Designing a minibinder against an AbiEii/AbiGii toxin family protein

Target sequence: MIQESSFTTNWYTSLEKNYRNLDHNLLDKVTHALYLLENITDTHLKFVFKGGTCLLLLLRGIKRFSIDIDIIITNEISKDDLSSTFQTIIDQSLFTHFEEQLRYRSGIPKAHFKFFYPSPLDGTESYVLLDVLFEKSPYNRLIELSIDGPFIETLPPNNTVLVPDVESVLGDKLTAFAPNTSGIPYSKGKEMEIIKQLFDIESLFDQALDCNNKVTT

Starting binder sequence: MFKILAVLILRIIRRIRKLIREYENSDSPNAAKKLKSLRDALAYLEQLAIDLGLDPDDENYEFPPIPDDGRIHFYKFEWGGGSLYFASPYKN

This is the structural model for those sequences.
């Protein structure tokens, strides 16, 4: 389980002996994001952890910062039951409250939340973004990973989470680059999203090739 | 930090080309479907490289050197009002 020492300025400073140019604001957000993820695993929700922050668990070593939690909830749940589940997380964790962020999107069952916490950096209010899809998992293969890593202190037993395997994530990202996307890299404010996808593709590709080399098929 | 992006794109192109060659020689039941997706992705990335003024066949690309001090070094890349904060791909 993630230890409360992970949410301290002393912990953030101690990581500088292994990391150069470490941004404490991003570190603070990623530690609280993983803490939210751990609290979600203690609920009755059936879900898959995906997106950029999933790569912190899936890839060997840290490749990039990502600070949001993206999940696919695979069991049927009402909005009222989901809100009650999130309120239980609030009552049992360091988070102080949550808010649903209204976004209008047609044809896709989505929800977006902020989970608020007092930041140890200056005591001001910060938040973790939680993005939820309500669907069956689209991934070919899921694996179970421990919630652990270099940015959090944990003591066994560690909570675990279902994530897509490296090849499933790589295949999904390569499909997103299909020919229906073209043009200038910075059009309509999508430039950084494209760059992040390319960076993730490279990281996943290196790890997929290493796994294939080690495991003779 | 546009040079780092150029190196990433060209490296991904080379990796996809290698993977296509491996699937062309594979008896895997899903090889034909994966080949179509990989060829479509490669065509997009080759055009993106050209649009950025790169040669997609360039094999003389390298990441900038980093200090060998036993630490993982983070870099920040900013484009279009957003940022990417990432570890150097060379030394861990």
């Amino acid at each position: 389980m993630i230890q409360e020492s992970s949410f301290t300025t002393n912990w953030y400073t101690s990581l500088e002996k292994n990391y150069r140019n470490l941004d404490h604001n991003l570190l603070d957000k990623v530690t609280h994001a993983l803490y939210l993820l751990e609290n979600i695993t203690d609920t009755h929700l059936k879900f898959v952890f995906k997106g950029g922050t999933c790569l912190l668990l899936l890839l060997r070593g840290i490749k990039r910062f990502s600070i949001d939690i993206d999940i696919i909830i695979t069991n049927e749940i009402s909005k009222d039951d989901l809100s009650s589940t999130f309120q239980t997380i609030i009552d049992q964790s360091l988070f102080t409250h949550f808010e649903e962020q209204l976004r209008y999107r047609s044809g896709i069952p989505k929800a977006h939340f902020k989970f608020f916490y007092p930041s140890p950096l200056d005591g001001t209010e910060s938040y973790v973004l939680l993005d939820v899809l309500f669907e069956k998992s689209p991934y070919n293969r899921l694996i179970e990973l421990s919630i652990d890593g270099p940015f959090i202190e944990t003591l066994p037993p560690n909570n675990t989470v279902l994530v897509p395997d490296v090849e499933s994530v790589l295949g999904d990202k390569l499909t997103a680059f299909a020919p229906n996307t073209s043009g200038i890299p910075y059009s309509k404010g999508k430039e950084m999203e494209i760059i992040k996808q390319l960076f993730d593709i490279e990281s996943l590709f290196d790890q997929a090739l290493d796994c294939n080399n080690k495991v003779t098929t | 930090m546009f040079k780092i992006l150029a190196v990433l794109i060209l490296r991904i192109i080379r990796r996809i080309r290698k993977l296509i060659r491996e699937y062309e020689n594979s008896d895997s039941p899903n090889a034909a479907k994966k080949l179509k997706s990989l060829r479509d992705a490669l065509a997009y990335l080759e055009q993106l490289a050209i649009d950025l003024g790169l040669d997609p066949d360039d094999e003389n690309y390298e990441f900038p050197p980093i200090p060998d001090d036993g630490r993982i070094h983070f870099y920040k890349f900013e484009w279009g009002g957003g940022s990417l904060y990432f570890a150097s791909p060379y030394k861990n």

The target is a nucleotidyl transferase of the AbiEii/AbiGii toxin family from Lacticaseibacillus paracasei, and the binder is 92 residues long. The binder's first helix lies along a hydrophobic stretch of the target formed by L198, F199, I201 and F205, with acidic E202 and D206 alongside. Its second helix meets target F177 and T181. Its two strands and a neighboring loop form backbone hydrogen bonds with target N18, R20, K63 and F65, while strand side chains reach target M192 and I195.

All structures and outcomes here are model predictions, untested by experiment. Each trial makes one or more swaps in the incumbent, the best binder so far.

Trial 1. What does L52->M do in the second helix?

Prediction: The swap is computed to be neutral. Neither leucine nor methionine keeps a lasting contact with the target, so the interface probably has little chance to tell them apart. The starting design remains the incumbent.

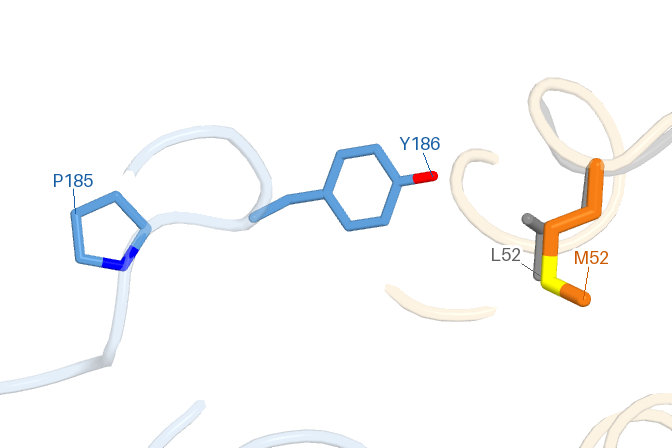
L52->M near target P185 and Y186, with the old side chain gray, the new one orange and target residues blue. Dashes in these pictures mark polar contacts in a single prediction; only those that persist from model to model count as bonds in the text.

Trial 2. How does I72->K fare in the loop before the first strand?

Prediction: No real change is computed, and I72 stays. Both residues lean on target Y19 and form backbone hydrogen bonds with target N18 and R20. Those bonds need no particular side chain, which may explain why a charge is tolerated.

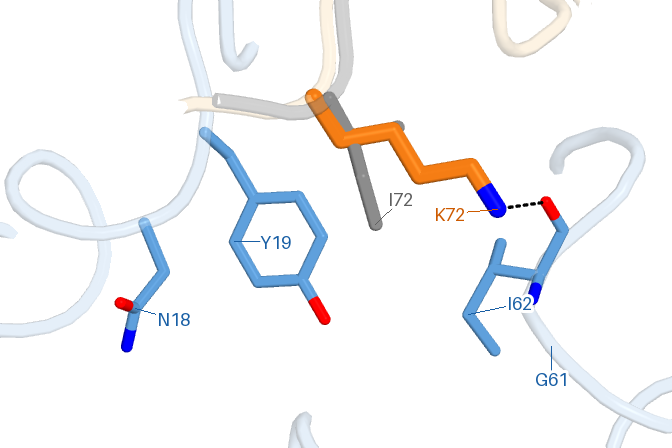
I72->K with target N18, Y19, G61 and I62.

Trial 3. What follows from W79->A in the first strand?

Prediction: This is computed to be neutral, leaving the incumbent in place. Tryptophan rests against target E191 and I195, whereas alanine only grazes them. The large ring apparently contributes less than its contacts suggest.

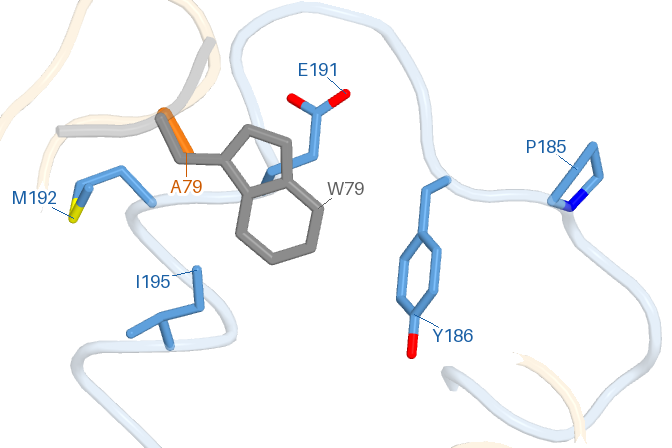
W79->A with target E191, M192 and I195.

Trial 4. What is the effect of Y44->V in the second helix?

Prediction: The swap is computed to be favorable and joins the incumbent. Valine keeps tyrosine's contacts with target F177 and T181 and adds target A178, while binder A41 now reaches F177 too. A compact side chain may let this helix settle closer to the target.

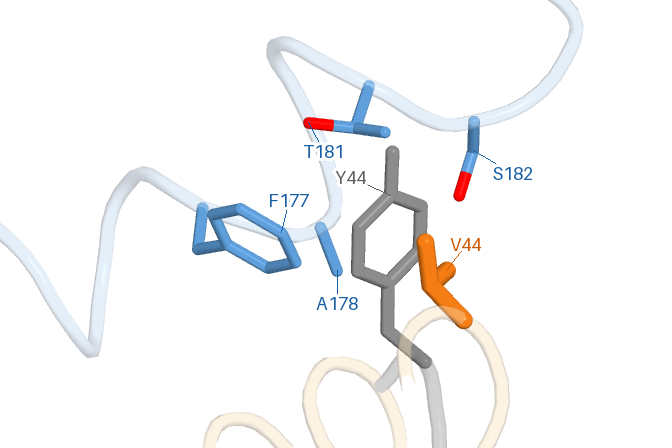
Y44->V with target F177, A178 and T181.

Trial 5. What happens with H73->N + G80->E + S83->A + L84->K, across the strands and their connecting loop?

Prediction: Together they are computed to be unfavorable, and none is kept. At binder position 84, lysine gains a salt bridge to target E193, but gives up leucine's contacts with target R64 and F199 and sits near the like charge of target K196. Binder N73 only brushes target R20, where histidine packed, and binder E80 and A83 make no lasting contact. Losing the leucine is a plausible cause, though this trial cannot separate the swaps.

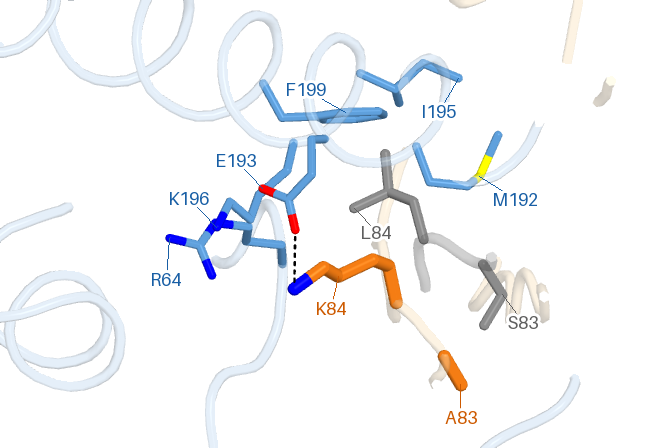
L84->K + S83->A with target R64, M192, E193, K196 and F199.

Trial 6. How does V44->F fare in the second helix?

Prediction: Phenylalanine is computed to be unfavorable, so V44 stays. The ring still touches target F177 but trades target A178 and T181 for P185 and Y186. As with tyrosine, an aromatic group seems too bulky for the spot valine occupies.

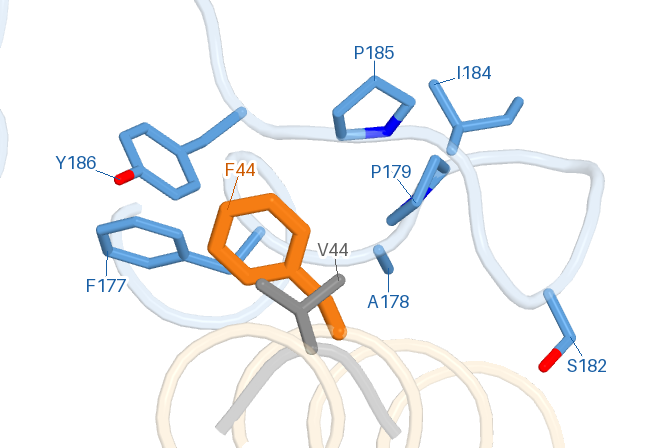
V44->F with target F177, A178, P185 and Y186.

Trial 7. What does D40->E do in the same helix?

Prediction: It is computed to be strongly unfavorable and is dropped. Aspartate scarcely reaches target A178, while glutamate packs against it and binder V44 loses that contact. Binder R11 and I16 also lose packing with target E202 and L174, respectively. With the charge unchanged, the extra length may be nudging the helices out of position, although the contacts only partly explain so large an effect.

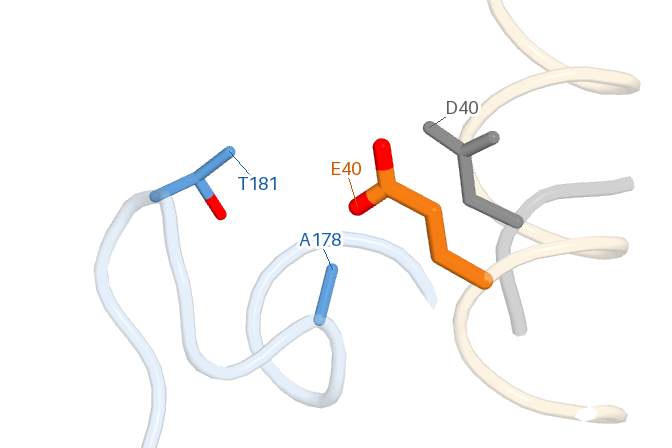
D40->E with target A178 and T181.

Trial 8. What comes of L8->I in the first helix?

Prediction: This swap is computed to be favorable and is carried forward. Isoleucine retains the contacts with target F199 and E202 and adds target L198, while binder I4 now meets F199. Branching nearer the backbone appears to fit this largely hydrophobic surface better.

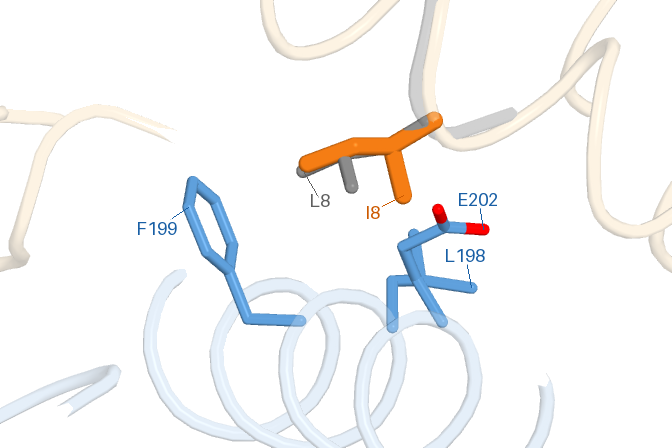
L8->I with target L198, F199 and E202.

Trial 9. What happens with I4->K + V44->A + L45->F + F77->V, spanning both helices and the first strand?

Prediction: The set is computed to be unfavorable, and the incumbent stands. Binder K4 loses isoleucine's contact with target F199, and binder A44 no longer reaches target T181. Meanwhile, binder F45 adds target L198 and I201, and binder V77 keeps target I195 while adding M192. The lost packing may outweigh the gains, but no single swap can be blamed.

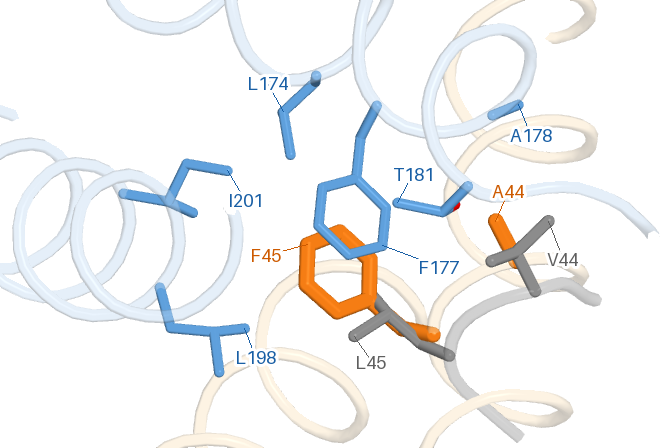
V44->A + L45->F with target F177, A178, T181, L198 and I201.

Trial 10. What about R15->E + I16->A + I72->Y + F86->K, in the first helix, a loop and the second strand?

Prediction: The combination is computed to be strongly unfavorable and is discarded. The binder cannot be placed reliably, so its new contacts are unknown. In the incumbent, R15 forms salt bridges with target E202 and D206, I16 touches target L174 and F205, I72 meets target Y19, and F86 rests on target R64 and F199. Reversing a charge beside acidic residues while removing hydrophobic packing could account for the result.

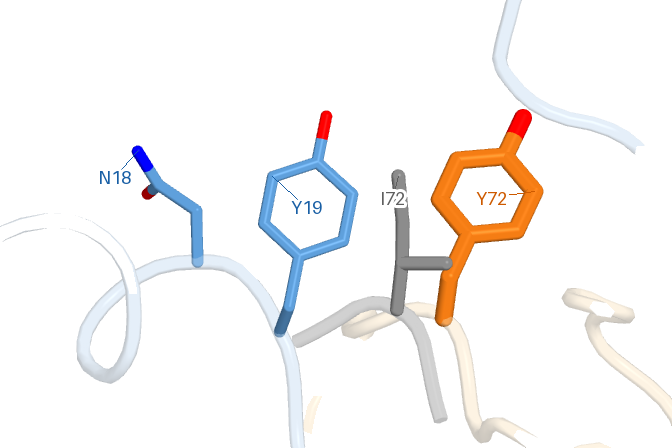
I72->Y with target N18 and Y19.

Trial 11. How does V44->F fare now that the incumbent carries I8?

Prediction: It is again computed to be unfavorable, and valine is retained. This time the ring touches target F177, T181 and I194, but still misses A178. Two different ring placements with the same outcome support a preference for valine's compact shape.

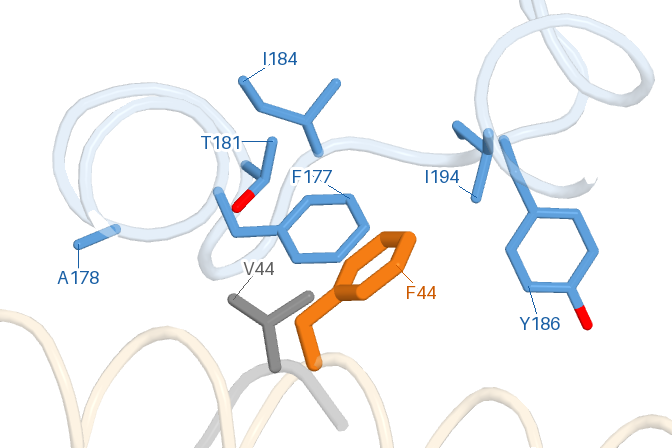
V44->F with target F177, A178, T181 and I194.

Trial 12. What is the effect of R11->K in the first helix?

Prediction: The computed effect is negligible, so R11 stays. Lysine loses arginine's packing against target E202 but preserves the salt bridges to target E202 and D206. Either positive side chain seems to serve this acidic patch.

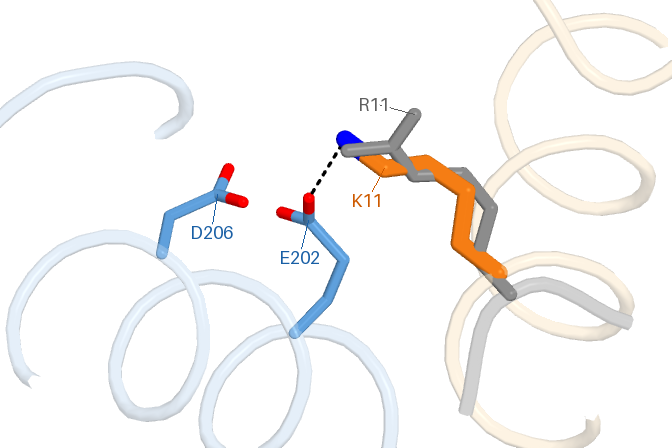
R11->K with target E202 and D206.

Trial 13. What follows from R15->N + G82->E + F86->Y + A87->L, in the first helix and second strand?

Prediction: The set is computed to be favorable, and all four swaps enter the incumbent. Binder N15 keeps contact with target F205 but gives up arginine's salt bridges. Binder E82 lies against target M192, which glycine hardly reached. Binder Y86 holds target F199 and exchanges target R64 for I62. Binder L87 keeps the backbone hydrogen bond to target K63 while its packing moves to target F65. Elsewhere, binder F63 gains target I62 and E202. Better hydrophobic coverage of the target loop may offset the lost salt bridges, but the credit belongs to the group.

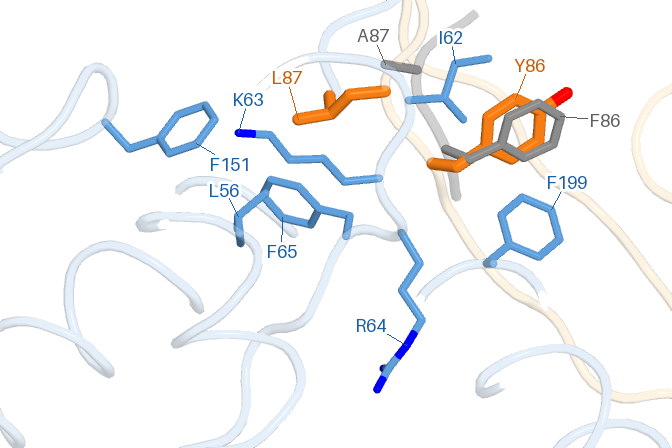
A87->L + F86->Y with target I62, K63, R64, F65 and F199.

Trial 14. What does F63->Y do in the loop after the second helix?

Prediction: It is computed to be neutral and is not adopted. Both rings lie against target I62 and E202, and tyrosine adds a hydrogen bond to E202. That bond may merely repay the cost of taking polar groups out of water.

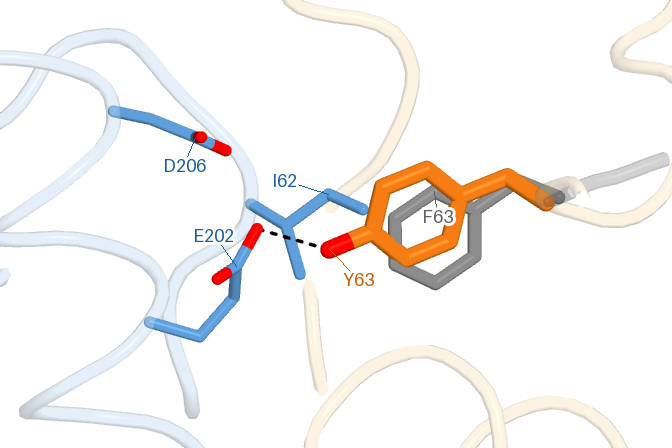
F63->Y with target I62, E202 and D206.

Trial 15. How does Y85->F fare in the second strand?

Prediction: The two designs are computed to be about equal, and Y85 remains. Contact with target L26 and backbone hydrogen bonding to target F65 both survive, suggesting that the hydroxyl is dispensable.

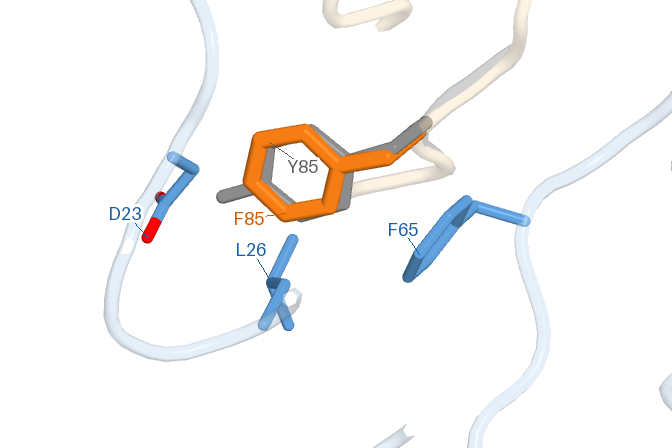
Y85->F with target D23, L26 and F65.

Trial 16. What comes of Y86->K, one position along?

Prediction: Lysine is computed to be unfavorable, so tyrosine stays. The ring packs against target I62 and F199, whereas lysine only skims target K63 and R64. Binder I4, R11 and F63 lose packing as well. A flexible, positive side chain seems a poor substitute at a hydrophobic patch bordered by basic residues.

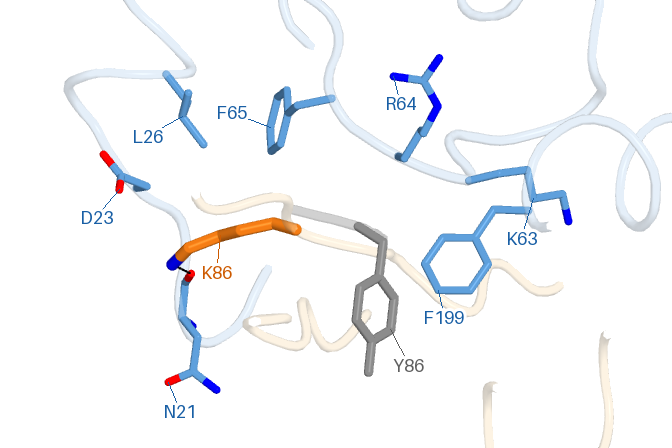
Y86->K with target K63, R64, F65 and F199.

Trial 17. What happens with L84->Q in the same strand?

Prediction: The swap is computed to be unfavorable and is set aside. Glutamine keeps contact with target R64, M192 and K196 and adds a hydrogen bond to the backbone of target F65, but loses target F199. Lysine lost F199 here too, which suggests that leucine's nonpolar packing is worth more than an added polar interaction.

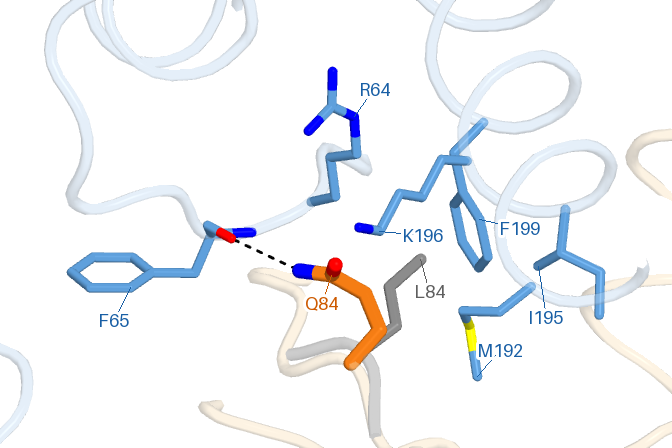
L84->Q with target R64, F65, M192, K196 and F199.

Trial 18. What is the effect of L38->V in the second helix?

Prediction: It is computed to make little difference, and the incumbent is unchanged. Leucine only just reaches target L174 and valine has no lasting contact, so there is probably little to lose.

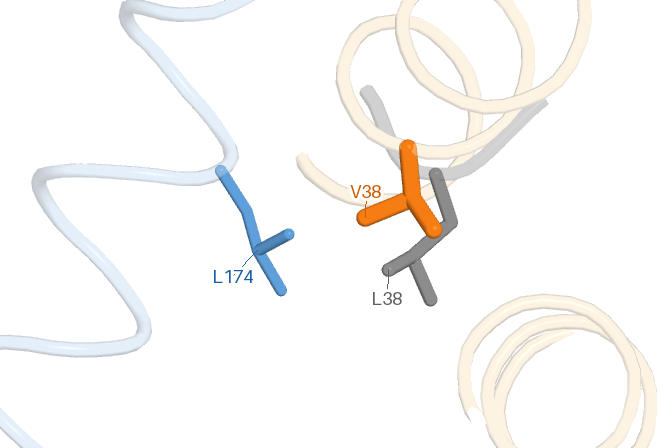
L38->V with target L174.

The best design overall comes from trial 13 and carries L8->I + R15->N + Y44->V + G82->E + F86->Y + A87->L. It is computed to be far more favorable than the start, with a confidently predicted interface.

Final binder sequence: MFKILAVIILRIIRNIRKLIREYENSDSPNAAKKLKSLRDALAVLEQLAIDLGLDPDDENYEFPPIPDDGRIHFYKFEWGGESLYYLSPYKN

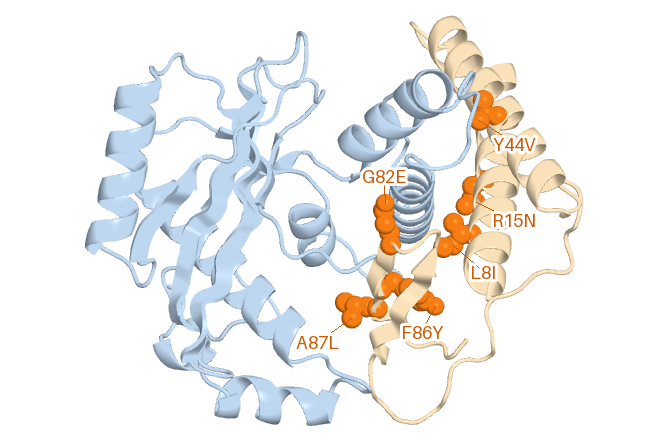
The whole final complex, with the target pale blue, the binder pale orange and side chains that differ from the start as orange spheres.

The predictions favor a binder that covers target L198, F199, I201 and F205 with well-fitted hydrophobic side chains. Binder I4, I8, I9, I12, I16 and L19 provide this surface, with isoleucine preferred to leucine at position 8. Beside them, arginine or lysine at position 11 pairs with target E202 and D206, while position 15 need not be charged in the final setting. On the second helix, compact valine at position 44 suits target F177, A178 and T181, and aspartate is preferred to glutamate at position 40.

Along the target loops, the modelled interface uses backbone hydrogen bonds from binder positions 72, 74, 85 and 87. The predictions favor leucine at 84 and an aromatic ring at 86, both touching target F199; N15, E82, L87 and the choice of tyrosine at 86 are supported only as a set. They argue against aromatic bulk at 44, the longer acid at 40, glutamine and probably lysine at 84, and lysine at 86. Above all, they favor keeping the packing around target F199, even when giving it up would add a polar bond.